Side-chain swaps in a minibinder against bacterial ribosomal protein uS17

The target is the bacterial small ribosomal subunit protein uS17.

Target sequence: MAARKLQGTVVSDKMDKTRVVAVSRLAKHPIYQKMYKVTARFKAHDEQNEYKMGDVVIIEETRPVSRDKRFRIVGKI

Starting binder sequence: GEPFSAENNVVFEVEVEGKPPFVVAKKGATKAAVRARIREETGKENIRVRRADRRYAKDLFAMIRELFGDDLSADSEVVIEVPQ

Predicted starting complex, target first:
């Protein structure tokens, strides 16, 4: 199984070598028959501080770089 | 780290004037902290925040875990936009 990859948008670039990436998914509630948009925010490693707020990026699961950081940015779309 | 769960993460229902209600799940947050952040992000003053009912929260956690699986931990922040 390939490393887990998620697509999201950078919503914070304030931290050194760290970006907050928002990943959204749609779910249909089985009872209410309505679409829920669910967004999770992930901290992703950006060694070169290359990615900025608004960039659409791919993050890949990696071994933890820090307490909250189990992903790294591997590219921009 | 700690698992993303109802035991570790607090769920708030949020109402902002002119917007559909949404839900935020966050570790250790208070109503005041959630309100302040939403005011900062939206610029709106009419914001209501309440802690979600435990049963409702459990259903939401089940949905979140189905969508994101093991990618989440207690430190993860999740926002759910409630249907229109």
């Amino acid at each position: 199984m390939a490393a887990r990859k998620l697509q999201g948008t950078v919503v914070s670039d304030k931290m050194d070598k760290t970006r907050v990436v928002a990943v959204s998914r749609l779910a249909k509630h089985p009872i209410y028959q309505k679409m829920y948009k669910v967004t999770a925010r992930f901290k992703a490693h950006d060694e070169q501080n290359e990615y900025k707020m608004g960039d659409v990026v791919i993050i890949e699961e990696t071994r933890p770089v820090s307490r909250d950081k189990r992903f790294r940015i591997v590219g921009k779309i | 780290g700690e698992p993303f769960s109802a035991e570790n993460n607090v769920v708030f229902e949020v109402e902002v004037e002119g917007k559909p209600p949404f839900v935020v799940a966050k570790k250790g947050a208070t109503k005041a902290a959630v309100r302040a952040r939403i005011r900062e992000e939206t610029g709106k003053e009419n914001i209501r925040v309440r802690r979600a009912d435990r049963r409702y929260a459990k259903d939401l956690f089940a949905m979140i875990r189905e969508l994101f699986g093991d990618d989440l931990s207690a430190d993860s922040e999740v926002v759910i936009e409630v249907p229109q």

Every structure and effect described here is a computed prediction, not a measurement.

(1) D71L and L72I alter adjacent binder loop residues, and the mutant is predicted to bind better. Asp71 forms a salt bridge with target Arg4 but lies near the like charge of target Glu61. Leu71 removes that repulsion and still rests against target Arg4, Leu6 and Phe71, while binder Asp70 takes over the bridge. Ile72 meets target Phe42 more lightly than leucine does. A nonpolar residue at 71 probably suits this partly hydrophobic patch, although the swaps are not separated. Both enter the parent sequence.

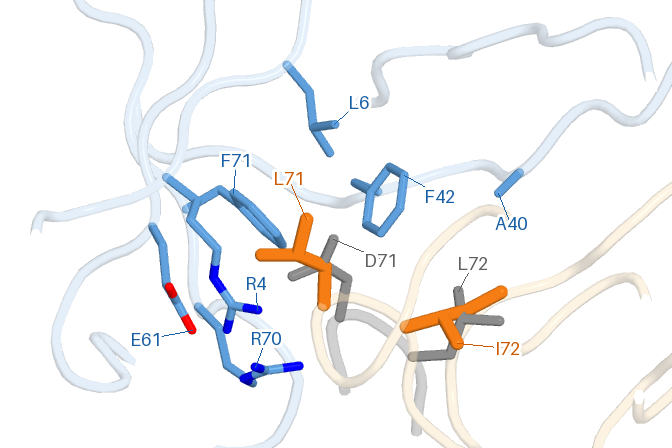
D71L and L72I near target Arg4, Leu6, Phe42, Glu61 and Phe71, with old side chains gray, new ones orange and target residues blue. These views use one predicted model apiece and draw its polar contacts as dashes; the text counts only contacts that most of the models share.

(2) L71A in the loop, with I80V in strand 4, is disfavored by the calculation. Ala71 retains only target Phe71, giving up Arg4, Leu6, Glu61 and the backbone hydrogen bond to Arg70. Val80 touches target Tyr36 and Val38 just as isoleucine does, so the underfilled patch around position 71 is the likelier cause. The parent sequence stands.

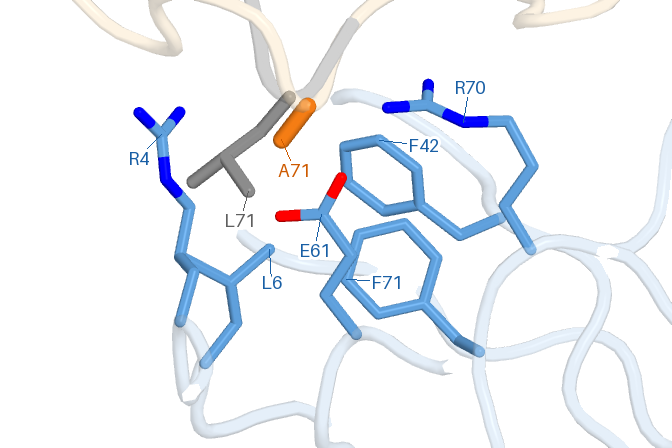
L71A with target Arg4, Leu6, Phe42, Glu61, Arg70 and Phe71.

(3) The loop swaps D70Q and D75H are together predicted to be harmful. Gln70 preserves the backbone hydrogen bond to target Arg70 but, being neutral, cannot form the salt bridge to Arg4. His75 lies against target Asp68, as the aspartate does. The lost charge pair may explain the decline, and neither swap is kept.

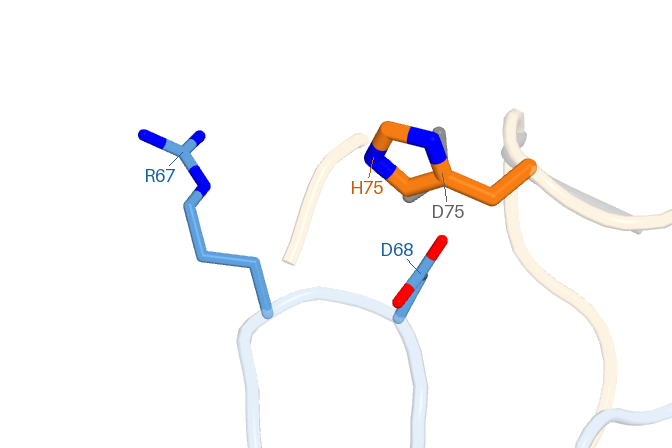
D75H beside target Arg67 and Asp68.

(4) With D59P in helix 2 and S76N in the loop, the mutant is expected to be a stronger binder. Ser76 only grazes target Arg41 and Phe42, whereas the longer Asn76 hydrogen-bonds to the Arg41 backbone and leans on Phe42. Pro59 makes firmer contact with target Ile31, and binder Met63 reaches target Pro30. Either swap could contribute, and both are carried forward.

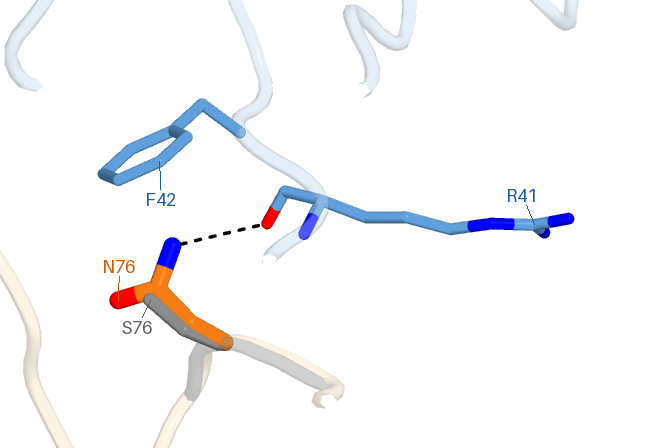
S76N next to target Arg41 and Phe42.

(5) L67Q in helix 2 and I72E in the loop are predicted to be very harmful. Gln67 stays against target Arg25 and Ala27 but loses Val38, and Glu72 settles against target Arg70. Nearby, binder Asp70 loses its salt bridge and Leu71 leaves target Arg4 and Leu6. Replacing two hydrophobic side chains with polar ones seems to unsettle the whole segment. The parent sequence is retained.

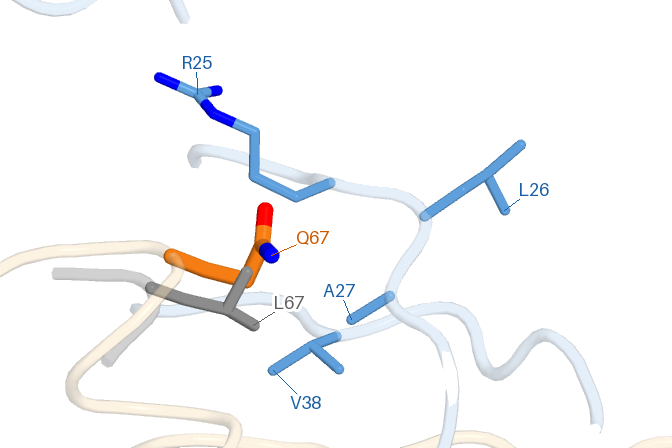
L67Q facing target Arg25, Leu26, Ala27 and Val38.

(6) The calculation favors V79F with I80V, both in strand 4. Phe79 keeps the backbone pairing with target Thr39 and adds contact with Arg41, whose positive charge can interact well with an aromatic ring. Binder Glu77 also gains a salt bridge to that arginine. Val80 maintains its predecessor's contacts with target Tyr36 and Val38, which makes the new ring the more plausible contributor. This mutant becomes the parent sequence.

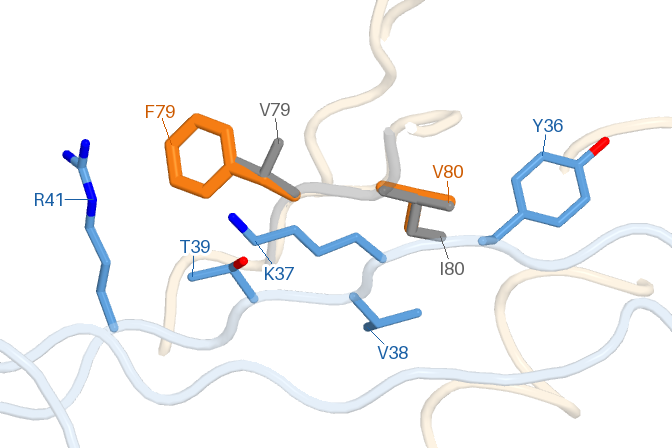
V79F and I80V along target Tyr36, Lys37, Val38, Thr39 and Arg41.

(7) F68M in helix 2, combined with L71W in the loop, is predicted to bind much worse. Phe68 sits against target Arg25, Ala40 and Phe42; Met68 keeps only Ala40 of these and shifts toward Val38 and Thr39. Trp71 spreads onto target Arg25 and Phe42 but loses the backbone hydrogen bond to Arg70. The bulky indole apparently cannot substitute for the ring removed from 68. Both swaps are dropped.

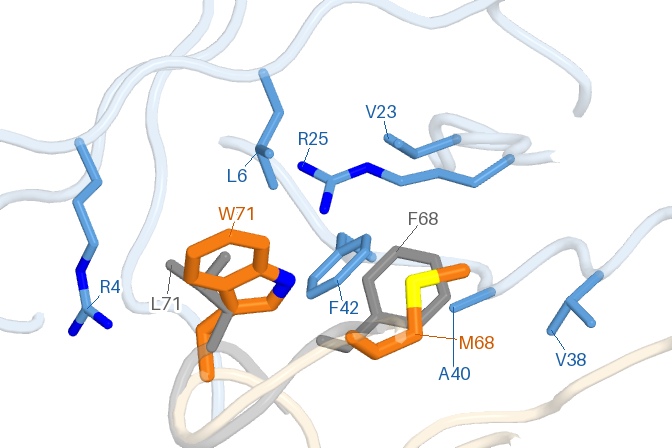
F68M and L71W among target Arg4, Leu6, Val23, Arg25, Val38, Ala40 and Phe42.

(8) Two helix 2 swaps, I64R and F68Y, are strongly disfavored by the calculation. Ile64 just brushes target Val38, and Arg64 finds no stable partner. Tyr68 preserves the ring contacts and adds hydrogen bonds to the backbone of target Val23, Val38 and Ala40, while binder Glu77 loses its salt bridge. Burying a hydroxyl may cost more than those bonds return, or the added positive charge may suit this basic surface poorly. The parent sequence is unchanged.

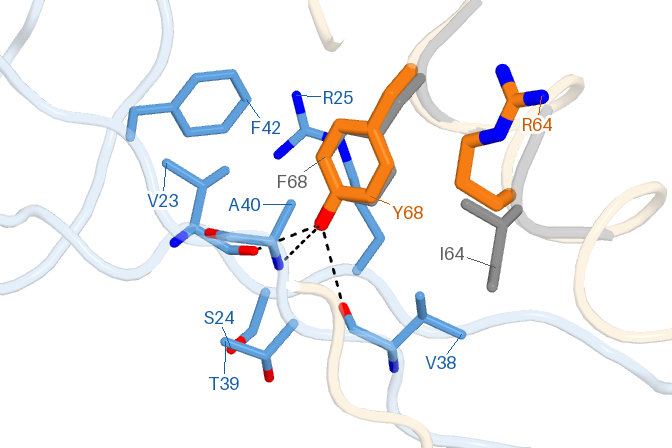
F68Y and I64R with target Val23, Arg25, Val38, Ala40 and Phe42.

(9) E41R in helix 1, with V82I just beyond strand 4, is expected to give a weaker binder. Binder Glu41 forms a salt bridge with target Arg41, and the swap replaces this attraction with two neighboring positive charges. Ile82 touches target Tyr36 much as valine does, so the charge reversal is the more likely liability. Neither is retained.

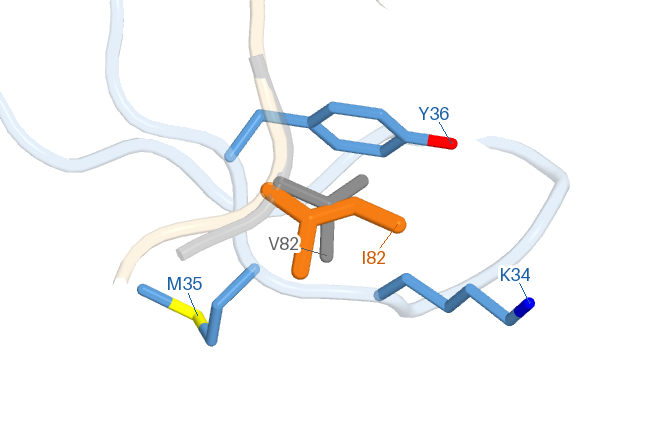
V82I near target Lys34, Met35 and Tyr36.

(10) The mutant carrying F68V in helix 2 and D70E in the loop is predicted to bind far worse. In the parent sequence, Phe68 covers target Arg25, Ala40 and Phe42, and Asp70 pairs with target Arg4. The mutant cannot be placed reliably on the target, so its contacts are unknown. Valine may simply be too small to replace the ring, but the swaps cannot be disentangled, and both are discarded.

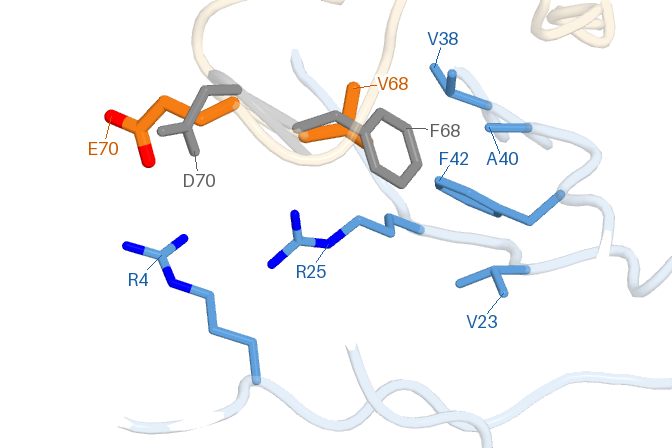
F68V and D70E with target Arg4, Val23, Arg25, Val38, Ala40 and Phe42.

(11) P59E in helix 2 and E81S in strand 4 are predicted to be harmless, though no improvement. Proline and glutamate at 59 both merely skim target His29. Ser81 gives up side-chain contact with target Lys37 but preserves the backbone pairing, which suggests that the main chain matters most here. The parent sequence stays in place.

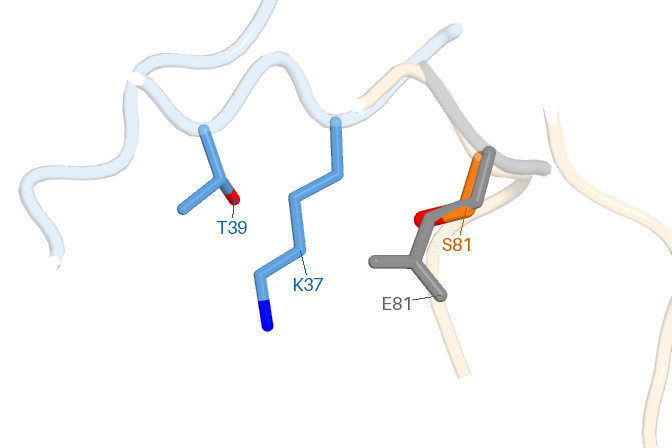
E81S opposite target Lys37 and Thr39.

(12) The calculation strongly disfavors N76Y in the loop together with E81Q in strand 4. Gln81 keeps both kinds of contact with target Lys37. Tyr76 reaches target Phe42 but forfeits the asparagine's hydrogen bond to the Arg41 backbone, and binder Glu77 loses its backbone pairing and salt bridge with the same residue. The large ring probably disturbs the entry into the strand. The mutant is set aside.

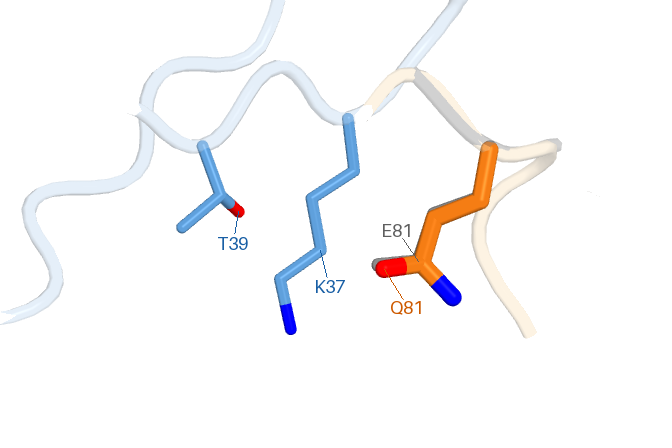
E81Q opposite target Lys37 and Thr39.

(13) E41P in helix 1 and V78Y in strand 4 are expected to make a much weaker binder. Pro41 has no charge to pair with target Arg41 and hardly reaches it; proline can also distort a helix. Tyr78 contacts target Ala40, as valine does, gaining no partner for its extra bulk. Either could be responsible, and neither is carried forward.

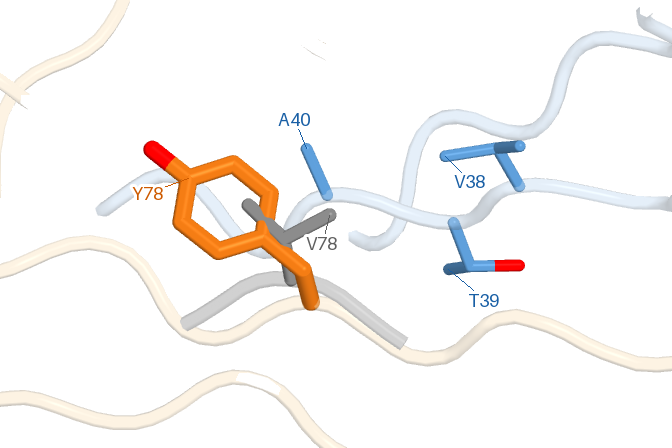
V78Y against target Val38, Thr39 and Ala40.

(14) Y56T in helix 2, paired with I72P in the loop, is predicted to be very harmful. Thr56 loses the tyrosine's faint contact with target Tyr32. Pro72 leaves target Phe42 and only grazes Arg70, while binder Leu67 loses its backbone hydrogen bond to target Arg25. Proline may force an unsuitable shape on the loop. The parent sequence stands.

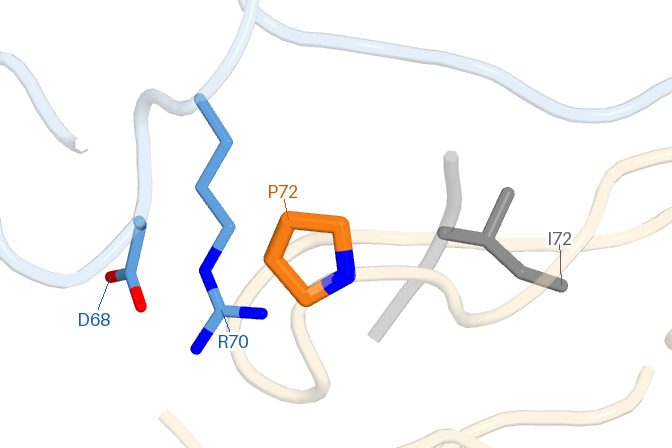
I72P near target Asp68 and Arg70, with the old binder overlaid on the new pose.

(15) With F68M in helix 2 and E77A in the loop, the design is predicted to bind much worse. Met68 holds only target Arg25, abandoning Ala40 and Phe42. Ala77 keeps the backbone pairing with target Arg41 but loses the salt bridge. Both mutants containing Met68 fare badly, which points toward the missing ring without isolating it. The swaps are dropped.

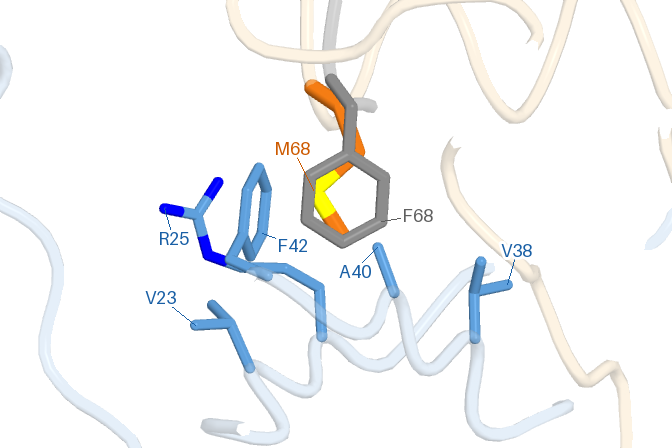
F68M with target Val23, Arg25, Val38, Ala40 and Phe42.

(16) R37L in helix 1 and E77D in the loop are together predicted to be helpful. Binder Arg37 lies near the like charge of target Arg41, and Leu37 removes that repulsion without making a lasting contact of its own. The shorter Asp77 retains the backbone pairing with target Arg41 but not the salt bridge. Relief of repulsion plausibly accounts for the gain, and the bridge appears dispensable. Both swaps join the parent sequence.

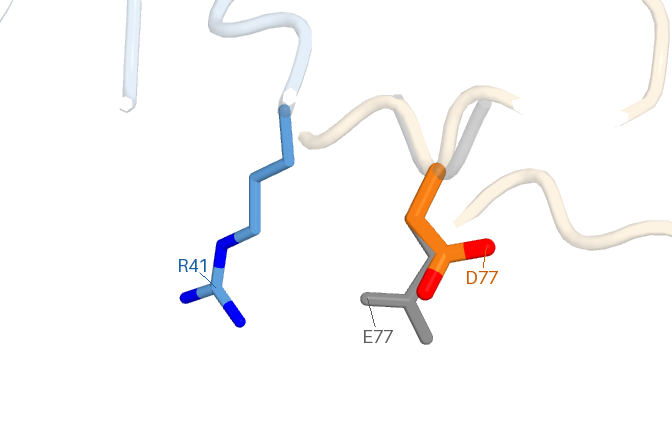
E77D beside target Arg41.

(17) Y56F in helix 2 and N76K in the loop yield what is expected to be a weaker binder. Phe56 gains contact with target His29, Tyr32 and Tyr36, plus a backbone hydrogen bond to His29. Lys76, however, loses the hydrogen bond to the target Arg41 backbone, and binder Asp77 unpairs from that residue too. As with Tyr76, loosening the start of the strand may outweigh contacts gained. Neither swap is kept.

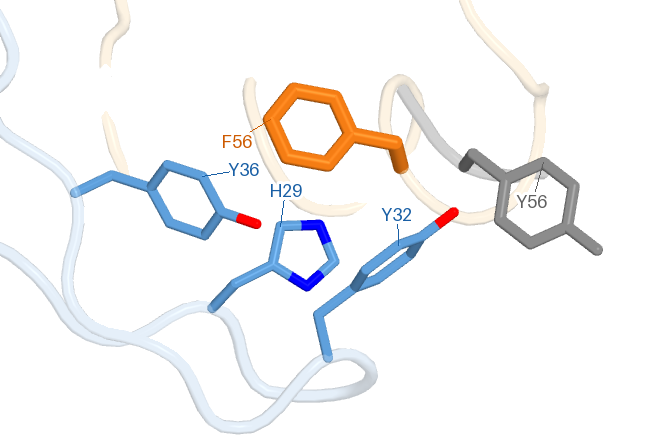
Y56F among target His29, Tyr32 and Tyr36, with the old binder overlaid on the new pose.

(18) M63W in helix 2, with D75Y in the loop, is strongly disfavored by the calculation. Trp63 extends the methionine's contacts with target Ala27, His29 and Tyr36 to Lys28, Pro30 and Val38, and hydrogen-bonds to the Lys28 backbone. Tyr75 adds target Arg67 to its contact with Asp68. Yet binder Leu67 loses its hold on target Arg25, and Leu71 its hydrogen bond to target Arg70. The larger rings may push the helix and loop out of position. The parent sequence is retained.

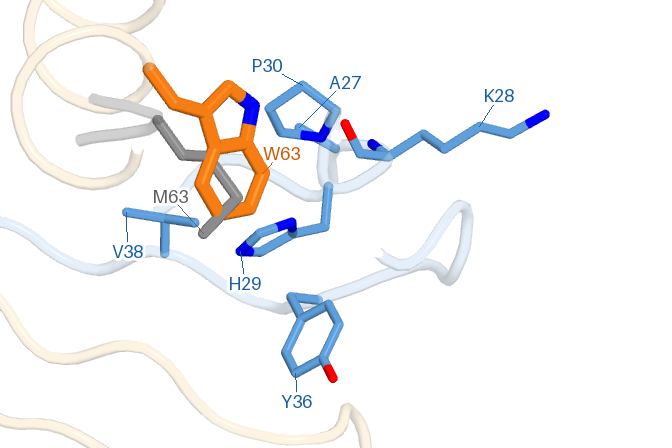
M63W against target Ala27, Lys28, His29, Pro30, Tyr36 and Val38.

(19) E40D in helix 1 and I72M in the loop leave predicted binding about the same. Asp40 no longer reaches target Lys14, with which Glu40 forms a salt bridge, while Met72 takes over the isoleucine's contact with target Phe42. The bridge seems to matter little, and position 72 appears to accept another hydrophobic side chain. The parent sequence is unchanged.

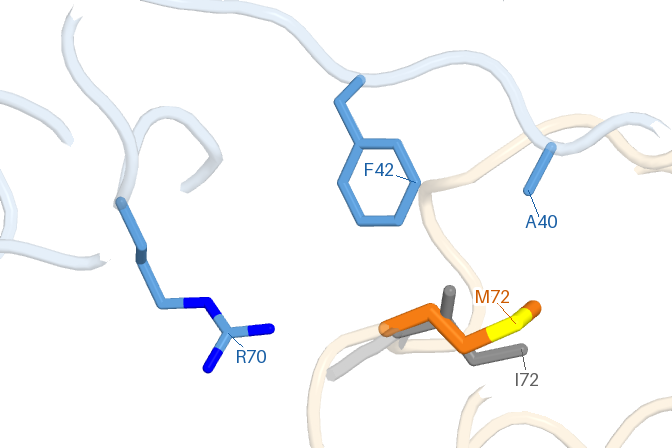
I72M near target Ala40, Phe42 and Arg70.

The best design overall is mutant 16, which carries R37L, D59P, D71L, L72I, S76N, E77D, V79F and I80V. It is predicted to bind far better than the starting design, with a confidently modelled interface.

Final binder sequence: GEPFSAENNVVFEVEVEGKPPFVVAKKGATKAAVRALIREETGKENIRVRRADRRYAKPLFAMIRELFGDLISADNDVFVEVPQ

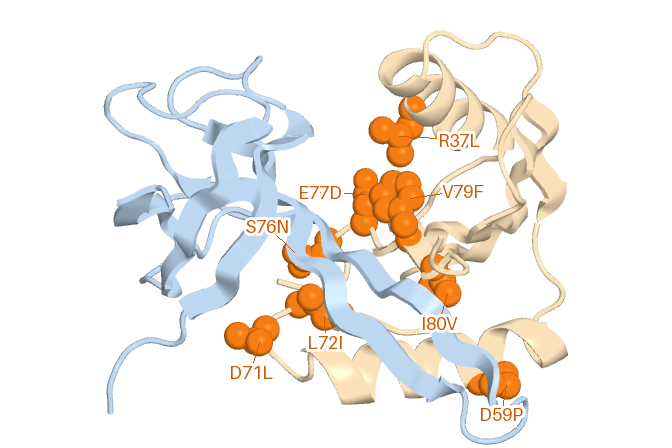
The final complex, with the target pale blue, the binder pale orange and side chains that differ from the start as orange spheres.

Because the swaps come in pairs, preferences at single positions are inferences. The predictions favor a binder whose residues 77, 79 and 81 pair through the backbone with target Arg41, Thr39 and Lys37. Asn76 secures the start of this strand, Phe79 lies against target Arg41, and valines at 78 and 80 suffice over target Ala40, Tyr36 and Val38.

Beside the strand, the predictions favor closely fitted hydrophobic residues: Met63 and Leu67 around target Ala27, Phe68 over target Arg25 and Ala40, Leu71 against target Arg4 and Leu6, and isoleucine or methionine at 72 against target Phe42. They also favor acidic residues at binder 41 and 70, opposite target Arg41 and Arg4. They disfavor mutants that replace Phe68, put positive charge near target Arg41, make 67 and 72 polar, shrink 71 to alanine or place proline at 41 or 72. Larger rings at 63, 71, 75, 76 or 78 also appear only in disfavored mutants, even when they add contacts.